A nanobody against L-rhamnose 1-epimerase

The target is L-rhamnose 1-epimerase from Pseudoruegeria sp. SK021: MMRYGMIIGLHADKIDEYKALHAKVWPDVLAAISRNGVRNFTIFLREPENLLFGVFDYDGDDYAEAARRIDADPVTQQWYKVTEPCQKPLPSRSDGEWWSFMENVFHLD

The starting nanobody, numbered sequentially along its chain, is: QVQLVESGGGLVQAGDSLRLSCAASGRTSGRHAMGWFRQALGKEREFVAVITWSKILKYYTDSVKGRFTISRDNAKNTVYLQMNSLKPEDTAVYYCARGKPERYLQYDEEEDYDYWGQGTQVTVSS

None of these binders has been made or assayed, and every structure and outcome is a computed prediction.

The first mutant changes binder lysine 58 to glutamate and ranks far lower than the starting design. Lys58, in the CDR2 loop, only grazes target Ala64, yet with its charge reversed the nanobody has no reliably predicted position. So slight a contact does not explain the loss.

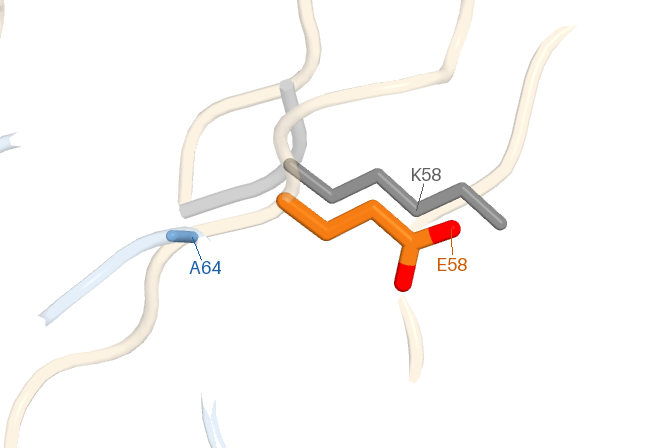
Lysine 58 to glutamate beside target Ala64, with the old side chain gray, the new one orange and the target blue. These views use one predicted model apiece and draw its polar contacts as dashes; the text counts only contacts that most of the models share.

Changing the neighboring leucine 57 to aspartate also ranks far lower. Leu57 rests against target Tyr63, Ala64 and Glu97, and the mutant yields no dependable complex. A short carboxylate is probably a poor substitute for a hydrocarbon fitted between an aromatic ring and another acid.

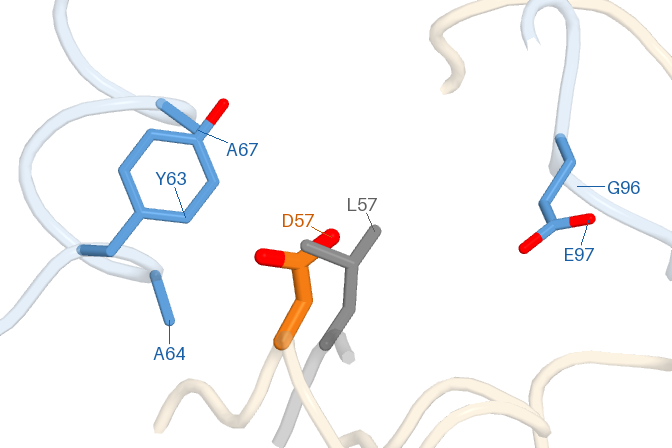
Leucine 57 to aspartate among target Tyr63, Ala64 and Glu97.

A double substitution in CDR3, arginine 103 to phenylalanine and tyrosine 107 to threonine, ranks far lower. Arg103 forms a salt bridge with target Glu84 and lies against Trp98, whereas Phe103 merely brushes target Gly96. Tyr107 leans on that glycine, but Thr107 makes no lasting contact. Either loss could be responsible.

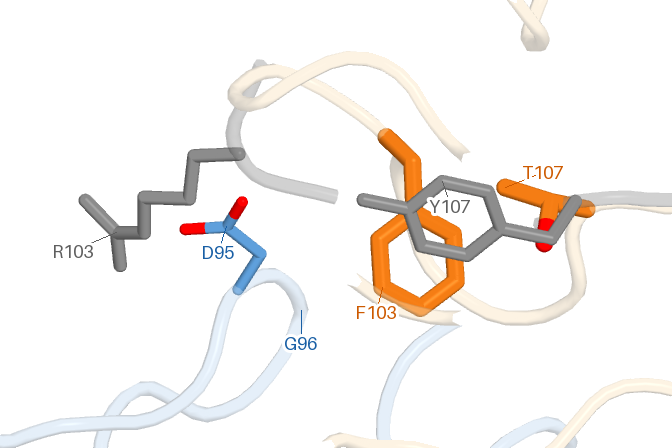
Arginine 103 to phenylalanine and tyrosine 107 to threonine near target Asp95 and Gly96, with the old binder laid onto the new pose.

With tyrosine 59 to aspartate, in CDR2, the design ranks lower. The tyrosine lies against target Ala64 and Arg68. Aspartate keeps the alanine contact and forms a salt bridge with the arginine, but it also approaches target Asp62. Repulsion there, along with loss of the ring, may outweigh the new charge pair.

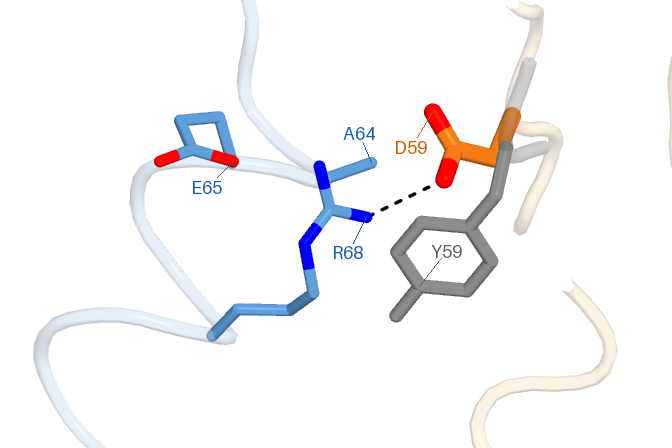
Tyrosine 59 to aspartate beside target Ala64, Glu65 and Arg68.

Threonine 52 to serine, also in CDR2, ranks higher, and this mutant replaces the starting design as the incumbent. Both side chains touch target Glu97 and hydrogen-bond to it, so the differences lie elsewhere. Binder Leu57 trades target Ala64 for Phe101, framework Lys65 gains a salt bridge to target Asp62, and binder Glu102 gains a backbone hydrogen bond to target Arg93. Meanwhile binder Ile56 leaves target Tyr63, and the backbone of binder Gln106 releases target Arg68. Removing a methyl group may let the loops settle differently while preserving the hydroxyl's bond.

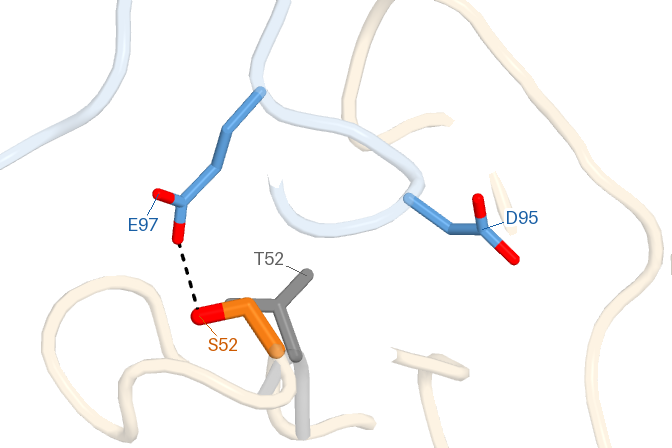
Threonine 52 to serine beside target Asp95 and Glu97.

On this new background, leucine 57 to isoleucine ranks far lower. Leu57 now nestles against target Tyr63, Glu97 and Phe101, but its isomer gives no convincing placement. Since both are hydrophobic, shape is the likely cause: isoleucine branches one carbon nearer the backbone.

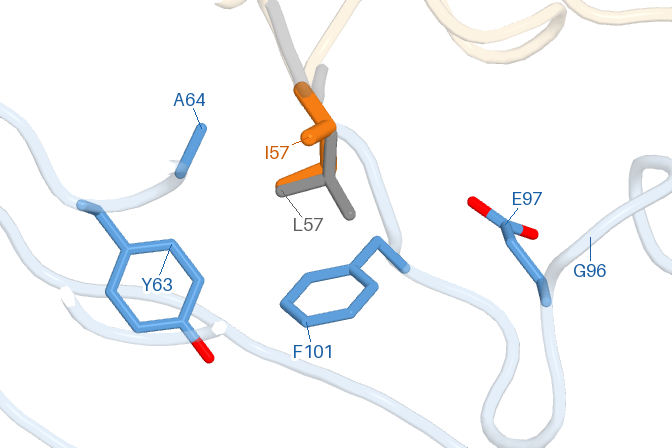
Leucine 57 to isoleucine among target Tyr63, Glu97 and Phe101.

Glutamate 102 to arginine, in CDR3, ranks higher and is carried forward. Both residues use their backbone to hydrogen-bond with target Arg93 and the backbone of Gly96, so direct contacts do not account for the gain. A positive charge may be better suited to a target loop bearing Asp95 and Glu97.

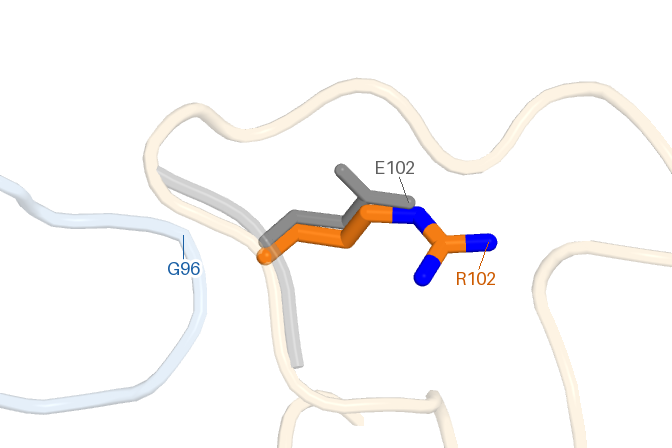
Glutamate 102 to arginine beside target Gly96.

The mutant combining arginine 31 to leucine with lysine 100 to asparagine ranks far lower and cannot be placed with confidence. In CDR1, Arg31 runs along target Ser92, Arg93 and Ser94, with a side-chain hydrogen bond to the Ser92 backbone that leucine cannot make. Lys100, in CDR3, only skims target Asp95. The arginine has more contacts to lose, but the two effects cannot be separated.

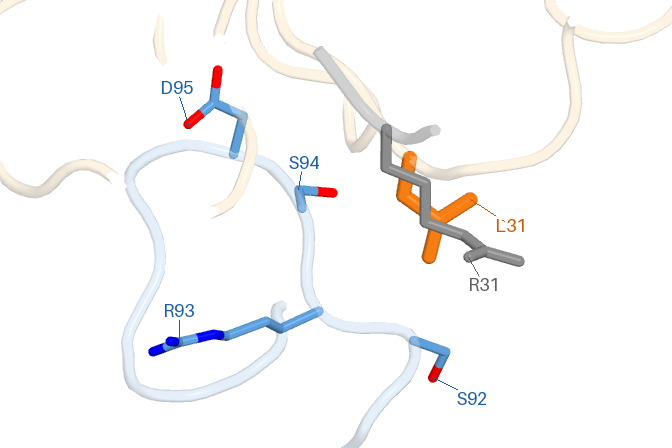
Arginine 31 to leucine along target Ser92, Arg93, Ser94 and Asp95.

Arginine 103 to lysine leaves the ranking about level, and the incumbent stays. Lysine reproduces the salt bridge to target Glu84, the contact with Trp98 and the backbone hydrogen bonds to Glu97 and Trp98. Either long, positively charged side chain appears to serve.

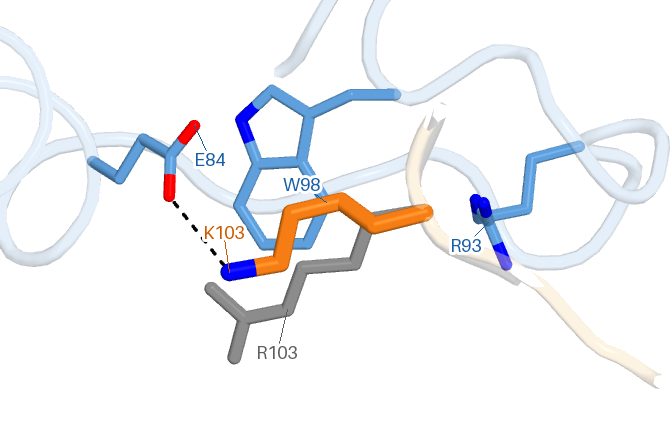
Arginine 103 to lysine among target Glu84, Arg93 and Trp98.

Tyrosine 59 to histidine likewise ranks about the same and is not adopted. The smaller ring still lies on target Arg68 and exchanges Ala64 for Glu65, apparently an even trade.

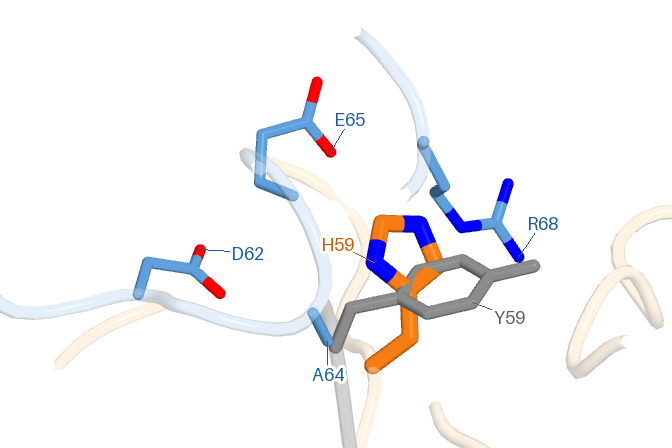
Tyrosine 59 to histidine near target Asp62, Ala64, Glu65 and Arg68.

Pairing leucine 57 to isoleucine with glycine 99 to glutamine ranks far lower. Leucine's fit against target Tyr63, Glu97 and Phe101 again gives way to an uncertain complex. Gly99, in CDR3, has only a glancing contact with target Asp95. Because isoleucine alone was already so damaging, the result says little about glutamine.

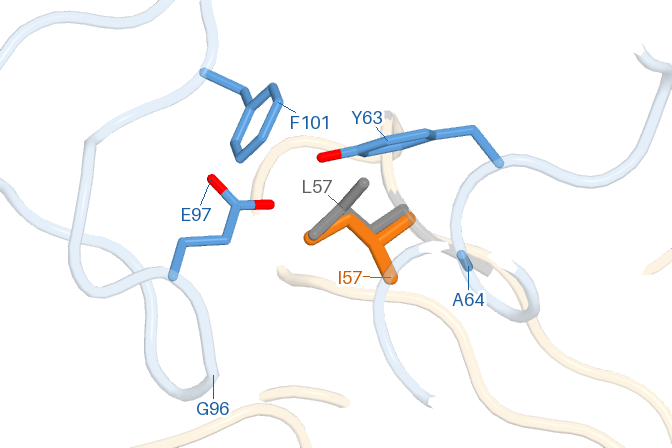
Leucine 57 to isoleucine near target Tyr63, Glu97 and Phe101, with the mutant laid onto the earlier design's pose.

In CDR1, histidine 32 to arginine ranks lower. The histidine's hydrogen bond to target Asp95 becomes a salt bridge, which would not by itself explain a decline. Perhaps the compact ring suits this spot, while a long, flexible arginine costs more to immobilize and strip of water.

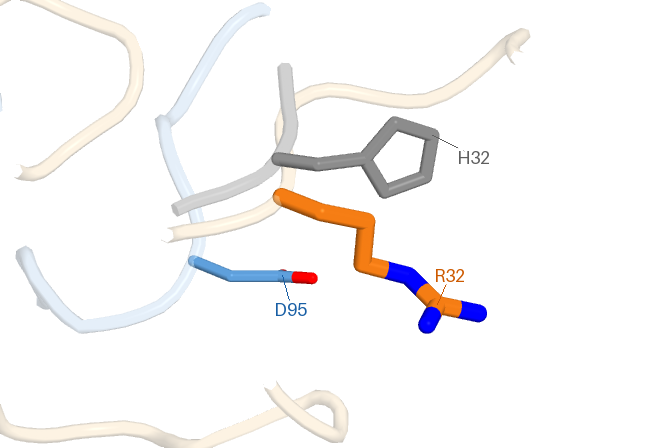
Histidine 32 to arginine beside target Asp95.

Tyrosine 107 to phenylalanine ranks alongside the incumbent, which keeps its tyrosine. A light touch on target Asp95 and Gly96 becomes closer packing, and binder Leu105 gains contact with target Ala64 and Arg68. These additions bring no clear benefit, but the tyrosine hydroxyl seems dispensable.

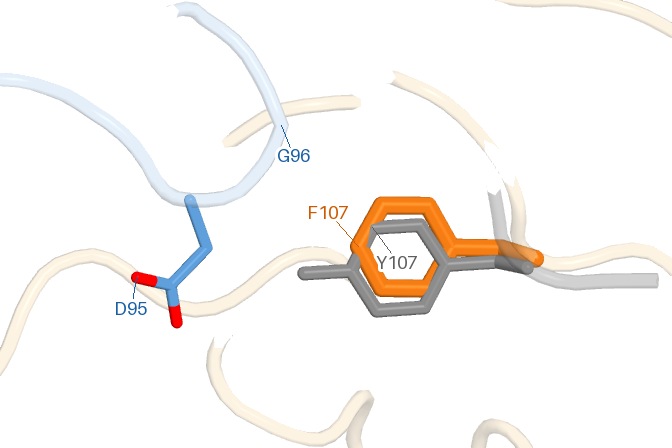
Tyrosine 107 to phenylalanine beside target Asp95 and Gly96.

The substitution of tyrosine 59 to glutamate ranks lower. Glutamate forms a salt bridge with target Arg68 but gives up Ala64. Elsewhere, binder Lys65 comes near the like charge of target Arg68, and binder Arg31 no longer lies against target Ser92 and Arg93. As with aspartate, the bridge seems not to repay the lost ring and the shifts around it.

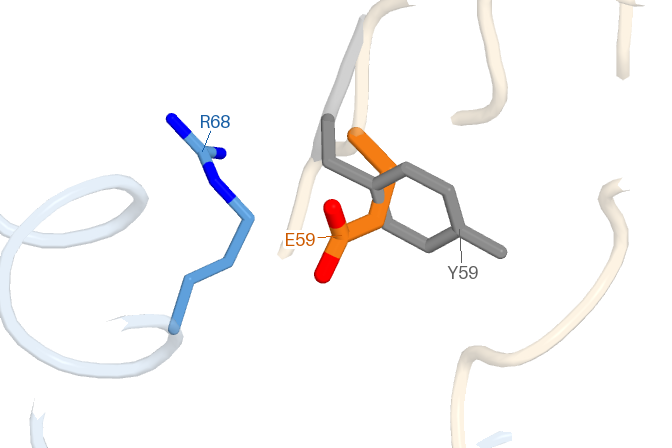
Tyrosine 59 to glutamate beside target Arg68, with the old binder laid onto the new pose.

Leucine 57 to aspartate, repeated on the present incumbent, again ranks far lower. No trustworthy arrangement replaces the leucine's contacts with target Tyr63, Glu97 and Phe101. Binder Ser52 and Arg102 evidently do not make this largely aromatic site tolerant of an acid.

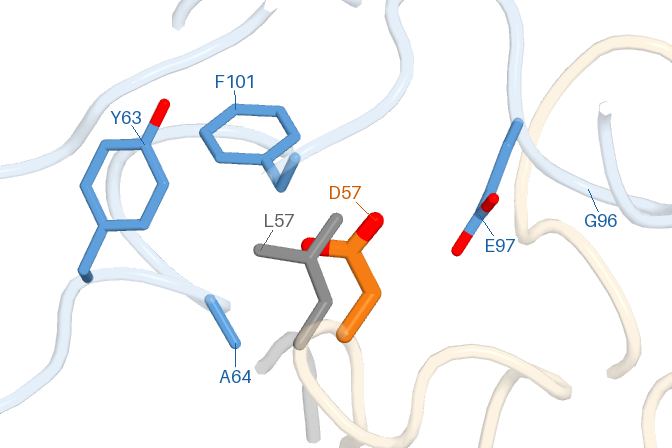
Leucine 57 to aspartate among target Tyr63, Glu97 and Phe101.

Together, tyrosine 59 to histidine and leucine 105 to tryptophan rank higher, and both enter the incumbent. His59 leaves the tyrosine's partners, target Ala64 and Arg68, to hydrogen-bond with Asp62 and rest on Glu65. In CDR3, Trp105 keeps leucine's packing and backbone hydrogen bond with target Gly96, and its larger side chain also reaches Ala64. Binder Ser52 loses its packing against target Glu97 but retains the hydrogen bond. Since histidine alone made little difference, the gain probably comes from tryptophan, by itself or by covering the alanine that histidine vacates.

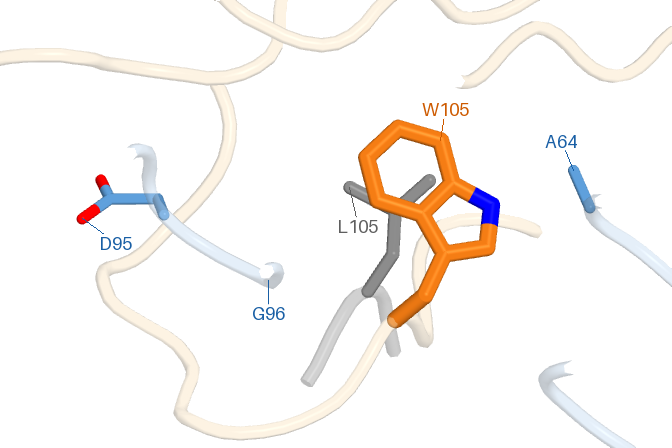
Leucine 105 to tryptophan among target Ala64, Asp95 and Gly96.

Against this incumbent, tyrosine 107 to valine ranks far lower. Tyrosine only grazes target Asp95 and Gly96, and valine makes no persistent contact. Nearby, binder Arg103 loses its backbone hydrogen bond with target Trp98, and binder Tyr104 its packing against target Glu84. Given that phenylalanine is tolerated, the aromatic ring may help hold CDR3 in shape.

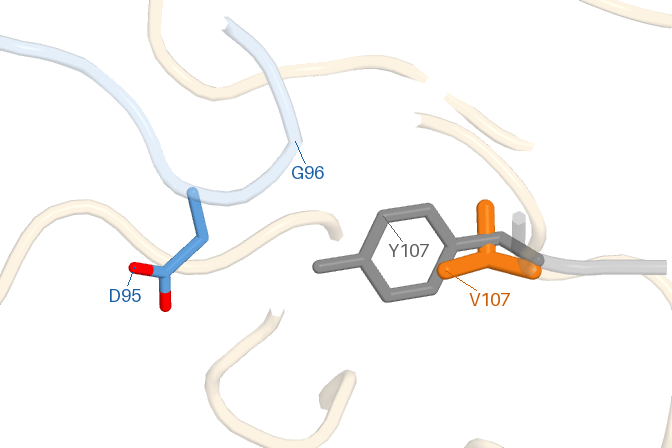
Tyrosine 107 to valine beside target Asp95 and Gly96.

Histidine 59 to lysine with tryptophan 105 to threonine ranks far lower. The histidine engages target Asp62 and Glu65, and the tryptophan covers Ala64 and Gly96; without them the predicted complex is unreliable. Threonine may be too small to span that surface and lysine a poor stand-in for a ring, but neither substitution is isolated.

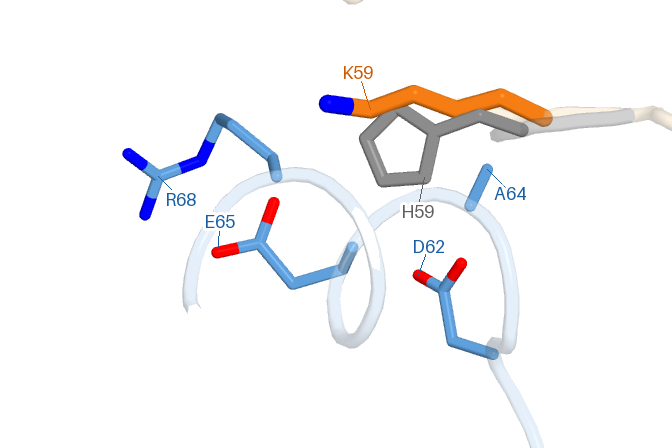
Histidine 59 to lysine near target Asp62, Ala64, Glu65 and Arg68.

The best design overall carries threonine 52 to serine, tyrosine 59 to histidine, glutamate 102 to arginine and leucine 105 to tryptophan. It ranks far higher than the start, and its interface is predicted with confidence.

Its sequence is: QVQLVESGGGLVQAGDSLRLSCAASGRTSGRHAMGWFRQALGKEREFVAVISWSKILKHYTDSVKGRFTISRDNAKNTVYLQMNSLKPEDTAVYYCARGKPRRYWQYDEEEDYDYWGQGTQVTVSS

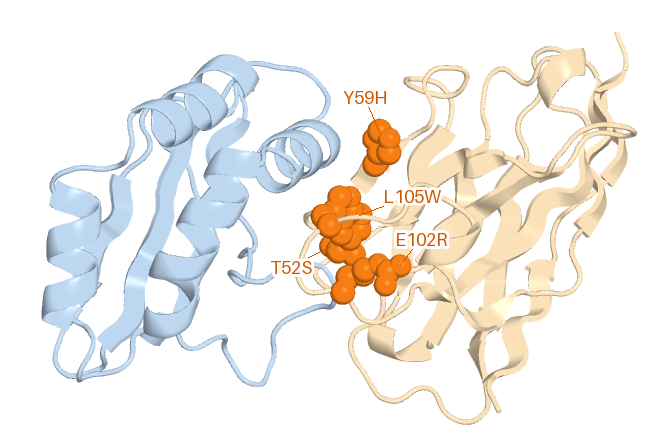
The whole final complex, with the target pale blue, the binder pale orange and the substituted side chains as orange spheres.

The predictions favor a binder that grips the target loop from Ser92 to Trp98 with all three CDRs. Binder Arg31 follows the start of that loop, His32 hydrogen-bonds to target Asp95, and the small hydroxyl side chains of binder Ser52 and Ser54 meet target Glu97. CDR3 adds backbone hydrogen bonds from positions 102, 103 and 105. Its preferred side chains are arginine over glutamate at 102, arginine or lysine at 103 facing target Glu84, tryptophan at 105 (seen only alongside His59) and an aromatic ring at 107.

Beside that loop, the favored design sets binder Ile56 and Leu57 against the patch formed by target Tyr4, Tyr63, Phe101 and Met102, and keeps a ring, histidine or tyrosine, at 59. Binder Tyr104 lies against target Asp71, Tyr80 and Glu84, while binder Lys65 and Asp108 form salt bridges with target Asp62 and Arg68 respectively, though these three positions were never varied.

The predictions disfavor acids at binder positions 57, 58 and 59, isoleucine at 57, arginine at 32 and valine at 107. On this surface a new salt bridge does not guarantee a higher rank, and a residue that scarcely meets the target is not necessarily free to change.